Tuning a minibinder against a DUF4242 protein

The target is a DUF4242 domain-containing protein from Burkholderiales.

Target sequence: MPRYLVERTFCAPNRAGTAADGGAANHCDKVIRANAREGVTWIHSFVTPDRCRSFCIVDSPSPEAIRVAAQATALPVDRITEVRIFDPYFL

Starting minibinder sequence: DAIVAILRYARSIEEIISRIKRILRKIPDVDLIIVEVPESSSDDPREFAREAVERVRREFPDYDFELMIAFVTPDGKDEVHEPVRIKQ

Predicted structure:
């Protein structure tokens, strides 16, 4: 199954004093169910300290499946990049 | 597609440099290197990340990849600074 890096931004410009928790948003029940409907499997997420940006590694049949799942849960998508991941620990 | 390498649990900038050298020998066209650093390895994660980027830029000036320093918290969550392009 193809693997993707999905970049998201949760904070709107000029939203002083408001922080979104992008880490929590990536793993709530609605997101889990929407991903499962589209065949998207969450692997890992990297989240900025202010919780406003996330970089998620997922397995998905296509970029469209990722966008459909995200739209169903109002989850932002900035960019989807197909990736090959090398973990040198296992090389 | 993009080539991503993940360096798990690097504890110092010298270790980061050494392991990036090994990656670049095997995968010279890597697009993104993610380095996971235990939160306990630095009292100042922002300064650690800044110094790591500076050192990587100095050590590997002819390579064109992005570097992302991720700090691993005790509960296993990664807190990351934005990816930084090494070639300027």
């Amino acid at each position: 199954m193809p693997r993707y890096l999905v970049e998201r931004t949760f904070c709107a410009p000029n939203r002083a004093g408001t922080a979104a928790d992008g880490g929590a948003a990536n793993h709530c029940d609605k997101v889990i169910r929407a991903n499962a409907r589209e065949g998207v499997t969450w692997i890992h997420s990297f989240v900025t300290p202010d919780r406003c940006r996330s970089f998620c590694i997922v397995d998905s049949p296509s970029p469209e499946a990722i966008r459909v799942a995200a739209q169903a849960t109002a989850l932002p998508v900035d960019r989807i990049t197909e990736v090959r991941i090398f973990d040198p620990y296992f090389l | 597609d993009a080539i991503v390498a993940i360096l798990r649990y690097a504890r110092s900038i010298e270790e980061i440099i050494s392991r990036i050298k090994r990656i670049l020998r095997k995968i010279p066209d890597v697009d993104l290197i993610i380095v996971e650093v235990p939160e306990s390895s630095s009292d100042d994660p922002r300064e650690f990340a800044r110094e790591a980027v500076e050192r990587v830029r100095r050590e590997f000036p002819d390579y064109d990849f992005e570097l992302m320093i991720a700090f691993v918290t005790p509960d296993g969550k990664d807190e990351v600074h934005e990816p930084v392009r090494i070639k300027q």

Every structure and effect here is computed rather than measured, with each outcome drawn from a comparison of predicted interfaces.

Problem: Binder Glu82, on strand 4, rests against target Arg53 and forms a salt bridge with it. What does reversing the charge with Glu82Arg do?

Solution: Predicted binding is weaker, so the starting design remains the running best. Arg82 puts a positive charge close to target Arg53, and binder Asp1 also loses its salt bridge to target Arg84. Trading attraction for repulsion is the likely cost.

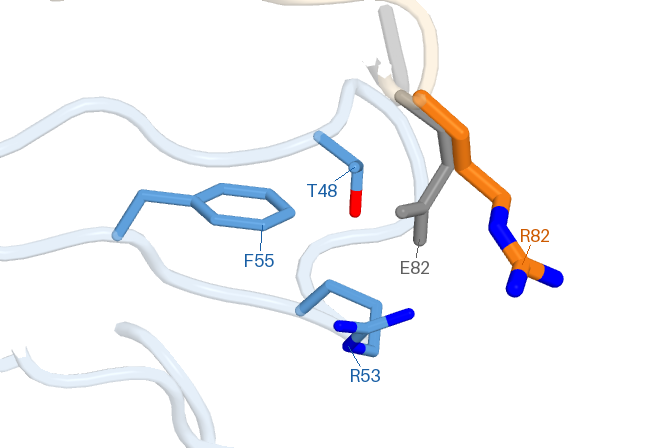
Binder mutation Glu82Arg, with the old side chain in gray, the new one in orange and target Thr48, Arg53 and Phe55 in blue. Only one of the repeated predictions is pictured each time, with dashes for its possible hydrogen bonds; only those that persist from model to model count as bonds in the text.

Problem: Binder Met68, on strand 3, lies against the rings of target Phe46 and Phe55. How does Met68Ser fare?

Solution: The mutation is predicted to diminish binding greatly and is dropped. The binder can no longer be placed reliably on the target, so there are no new contacts to read. A short, polar serine probably cannot cover the aromatic surface that methionine reaches.

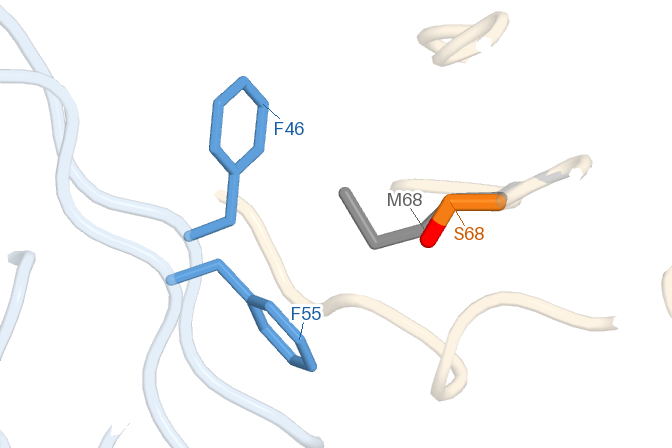
Binder mutation Met68Ser beside target Phe46 and Phe55.

Problem: On strand 1, binder Val4 touches target Val83 and makes backbone hydrogen bonds with target Arg84 and Phe86. What happens with Val4Tyr?

Solution: Predicted binding is far weaker, and valine stays. No dependable bound arrangement emerges for this variant. A plausible reading is that the tyrosine ring is too bulky for this spot and disrupts the pairing of the binder and target strands.

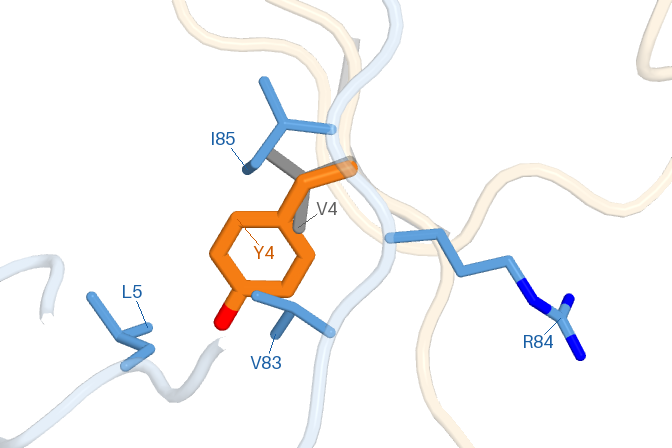
Binder mutation Val4Tyr with target Leu5, Val83, Arg84 and Ile85.

Problem: Binder Ala2, also on strand 1, hydrogen-bonds through its backbone to target Glu82 and Arg84. What is the effect of Ala2Asn?

Solution: Predicted binding is essentially unchanged, and the variant is set aside. Asn2 keeps the bond to target Arg84 but not the one to target Glu82. Binder Asp1 also loses contact with that glutamate, so relief from a like charge may offset the missing bond.

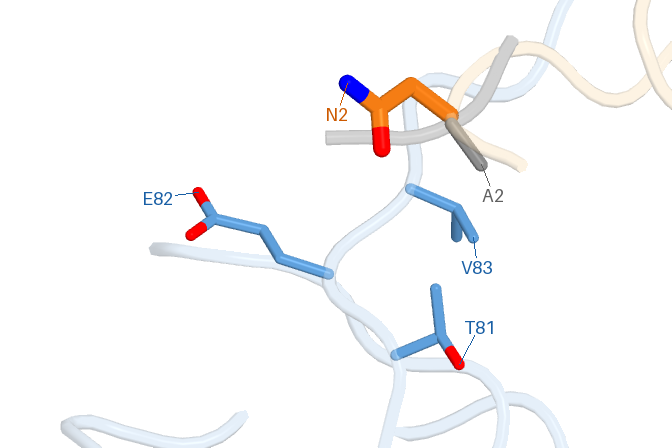
Binder mutation Ala2Asn near target Thr81, Glu82 and Val83.

Problem: Binder Ala2 holds target Glu82 and Arg84 by its backbone alone. What does an aromatic side chain, Ala2Tyr, do here?

Solution: It makes little difference to predicted binding, and alanine stays. Tyr2 leans on target Thr81 and Val83 and keeps the backbone bond to Arg84. Target Glu82 loses its contacts with binder residues 1 and 2, and binder Glu82 no longer nestles against target Arg53. The gains and losses may cancel.

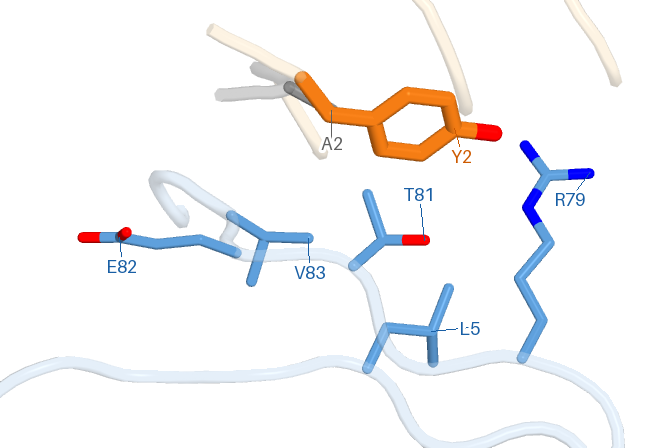
Binder mutation Ala2Tyr among target residues including Thr81, Glu82 and Val83.

Problem: Binder Lys26, on helix 1, only grazes target Leu91. How does the uncharged replacement Lys26Gln compare?

Solution: Predicted binding holds steady, and the running best stands. Gln26 brushes the same leucine just as lightly, which suggests that this position is too peripheral for its charge to matter.

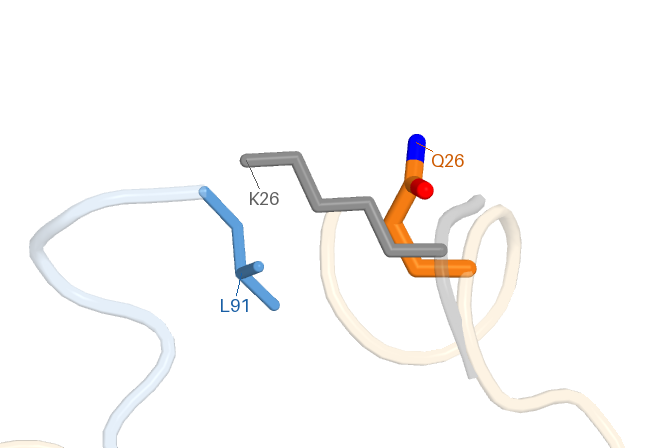
Binder mutation Lys26Gln with target Leu91.

Problem: Binder Ile6, on strand 1, sits against target Ile85 and shares a backbone hydrogen bond with target Phe86. What comes of Ile6Arg?

Solution: This mutation is predicted to boost binding, and the variant becomes the running best. Arg6 keeps the same contacts, while binder Asp1 loses its salt bridge to target Arg84. The hydrocarbon stem of arginine can stand in for a nonpolar side chain, but the contacts do not explain the gain.

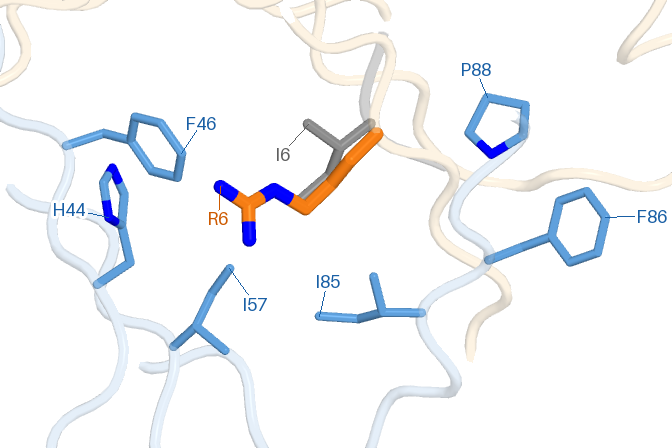
Binder mutation Ile6Arg among target residues including His44, Phe46, Ile85 and Phe86.

Problem: With Arg6 in place, binder Ala2 still pairs with the backbone of target Glu82 and Arg84. What if Ala2Gly removes its methyl group?

Solution: Predicted binding is about the same, so glycine is not adopted. Gly2 preserves the backbone bonds. Together with the asparagine and tyrosine variants, this suggests that the side chain here matters little.

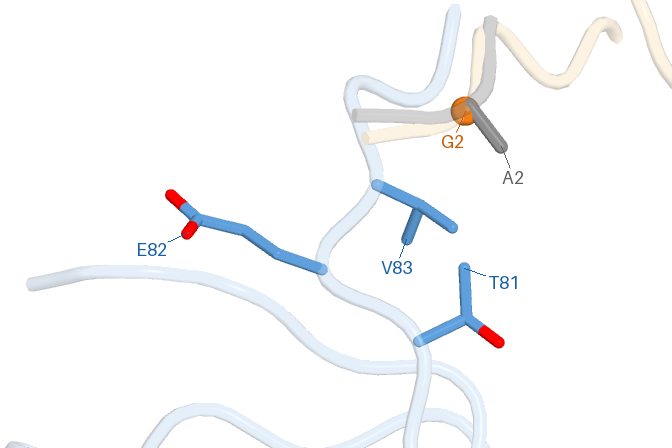
Binder mutation Ala2Gly beside target Thr81, Glu82 and Val83.

Problem: Binder Ile27 reaches from a loop to touch target Phe86. How does Ile27Ala perform?

Solution: There is no appreciable change in predicted binding, and isoleucine is retained. Ala27 still meets target Phe86, binder Ala5 joins it there, and binder Ile3 picks up contact with target Arg84. These neighbors may compensate for the smaller side chain.

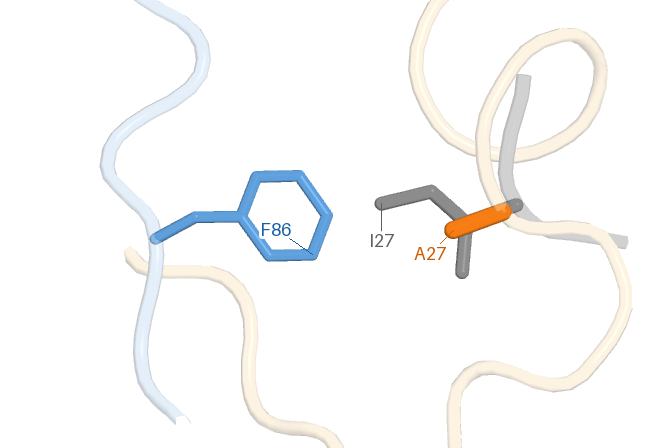
Binder mutation Ile27Ala next to target Phe86.

Problem: Binder Pro83, on strand 4, rests on target Phe55. What does Pro83Glu bring?

Solution: Predicted binding is stronger, and the running best now carries Ile6Arg/Pro83Glu. Glu83 stays against target Phe55. Binder Asp78 settles against target His44 and binder His81 against target Pro49, although binder Glu82 loses its salt bridge to target Arg53. Proline constrains the backbone, so replacing it may let the strand fit the target more closely.

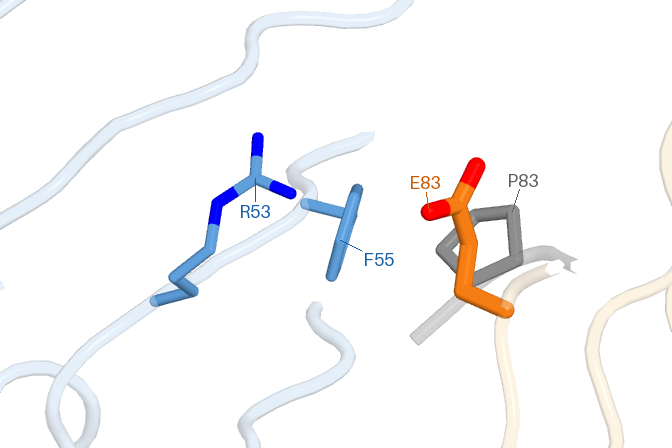
Binder mutation Pro83Glu with target Arg53 and Phe55.

Problem: Binder Leu32, on strand 2, makes only glancing contact with target Leu5. What follows from Leu32Arg?

Solution: The variant is level with the running best in predicted binding and is not kept. Arg32 makes fuller contact with target Leu5 and forms a salt bridge with target Glu7. The cost of pulling charged groups out of water may cancel what the bridge earns.

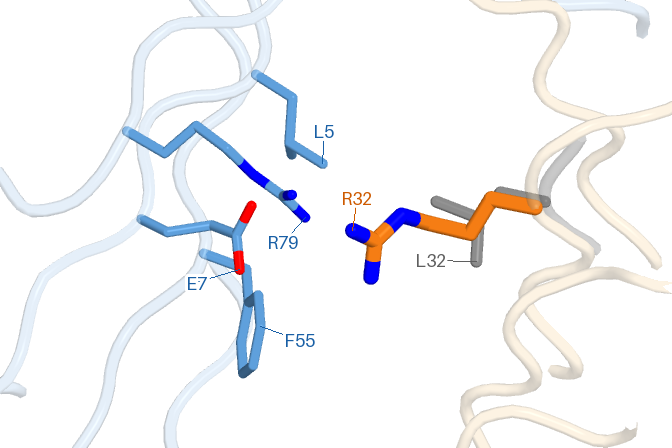
Binder mutation Leu32Arg near target Leu5, Glu7, Phe55 and Arg79.

Problem: Binder Lys77 lies in the loop just before strand 4 and has no lasting contact with the target. What happens with Lys77Pro?

Solution: Proline is predicted to boost binding and joins the running best. Pro77 tucks against target Ser45 and Val47, and binder Asp78 gains a backbone hydrogen bond to target Ser45. The rigid ring probably steadies the loop in a shape that extends the strand pairing.

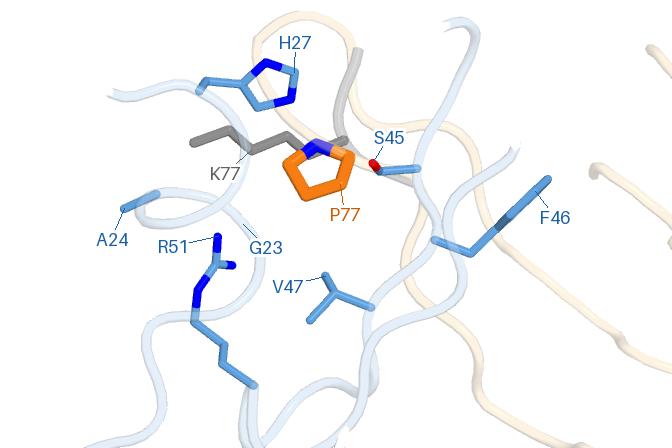
Binder mutation Lys77Pro among target residues including Ser45, Phe46 and Val47.

Problem: Binder Ile3, on strand 1, contacts target Phe86. How does shortening it by a carbon, Ile3Val, turn out?

Solution: Predicted binding hardly moves, and isoleucine stays. Val3 still reaches target Phe86, so either branched side chain seems sufficient. A salt bridge appears between binder Glu79 and target Arg51 without evident benefit.

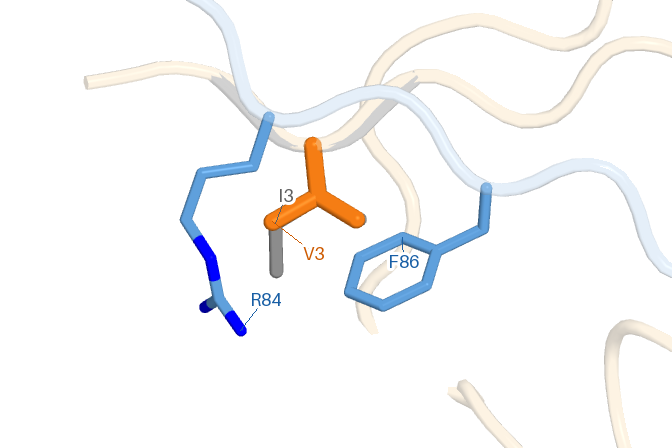
Binder mutation Ile3Val beside target Arg84 and Phe86.

Problem: In the running best, binder Lys26 on helix 1 has no consistent target partner. What does Lys26Arg do?

Solution: It leaves predicted binding much as it was and is not carried forward. Arg26 finds no stable partner either, though binder Glu79 again bridges to target Arg51. As with glutamine, the side chain appears too remote to contribute.

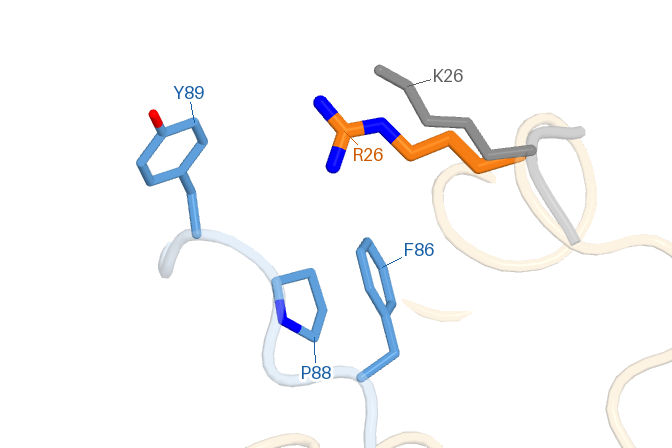
Binder mutation Lys26Arg with target Phe86, Pro88 and Tyr89.

Problem: Binder Ala5, on strand 1, just skims target Phe86. What is the effect of the larger Ala5Val?

Solution: Predicted binding is comparable, so the running best keeps alanine. Val5 meets target Pro88, and the bridge from binder Glu79 to target Arg51 shows up here too. The added nonpolar contact may be too small to register.

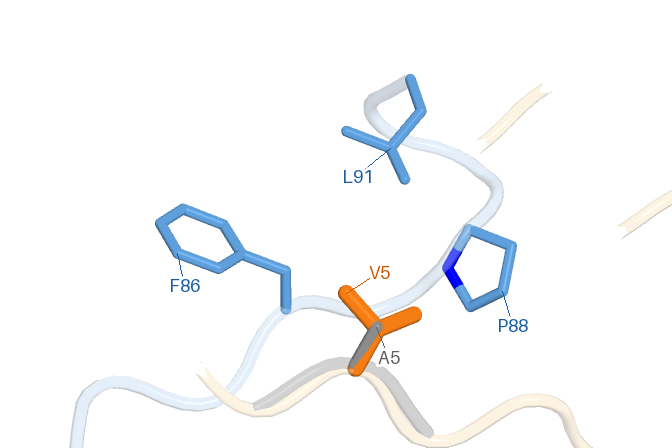
Binder mutation Ala5Val near target Phe86, Pro88 and Leu91.

Problem: Binder Arg6, on strand 1, lies along target Ile85 and bonds to the backbone of target Phe86. How does Arg6Met compare?

Solution: The two are about equal in predicted binding, and arginine stays. Met6 keeps those contacts and also reaches target Phe46, while binder Glu36 gains a hydrogen bond to target His44. Since a neutral residue does as well, arginine's advantage over isoleucine may come from its long, flexible shape more than its charge.

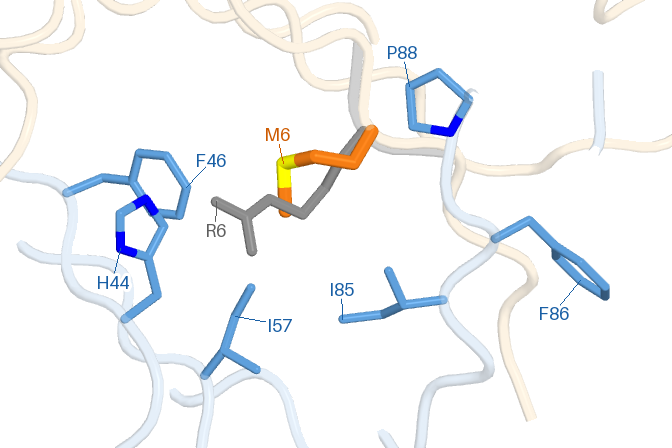
Binder mutation Arg6Met among target residues including His44, Phe46, Ile85 and Phe86.

The best design overall is Ile6Arg/Lys77Pro/Pro83Glu. Its predicted binding is far stronger than that of the starting design, and its interface is modelled with confidence. In this complex, binder Glu83 supplies the salt bridge to target Arg53 that binder Glu82 makes at the start.

Final sequence: DAIVARLRYARSIEEIISRIKRILRKIPDVDLIIVEVPESSSDDPREFAREAVERVRREFPDYDFELMIAFVTPDGPDEVHEEVRIKQ

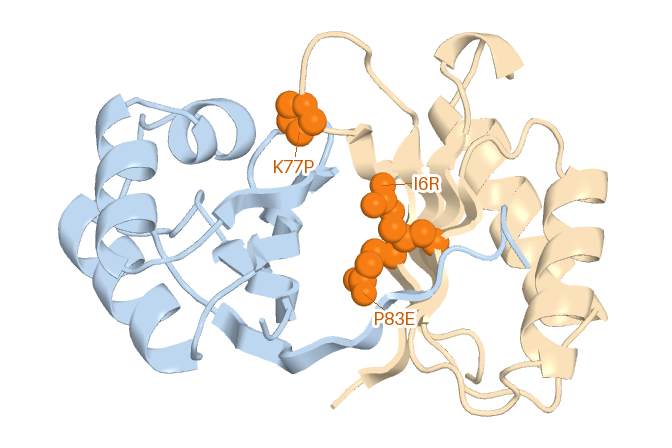
The whole final complex, with the target in pale blue, the binder in pale orange and the side chains of Ile6Arg/Lys77Pro/Pro83Glu as orange spheres.

For this target, the predictions favor a binder that pairs backbone to backbone along two stretches: strand 1 with target Glu82, Arg84 and Phe86, and strand 4 with target Ser45 and Val47. They also favor nonpolar cover for target Phe46 and Phe55, supplied by binder Met68 and Val80, with Ile34 and Ala70 helping over Phe46.

On the binder, the preferred side chains are a compact valine at position 4, a long hydrophobic residue at 68, and a long, flexible one such as arginine or methionine at 6. Proline suits the loop at 77, whereas glutamate is preferred to proline within the strand at 83, near target Arg53. Binder positions 2, 3, 5, 26, 27 and 32 tolerate the mutations tried, but even added contacts there bring no predicted gain. The changes to avoid, according to the predictions, are a bulky ring at binder position 4, a small polar residue at 68, and a positive charge at 82 facing target Arg53.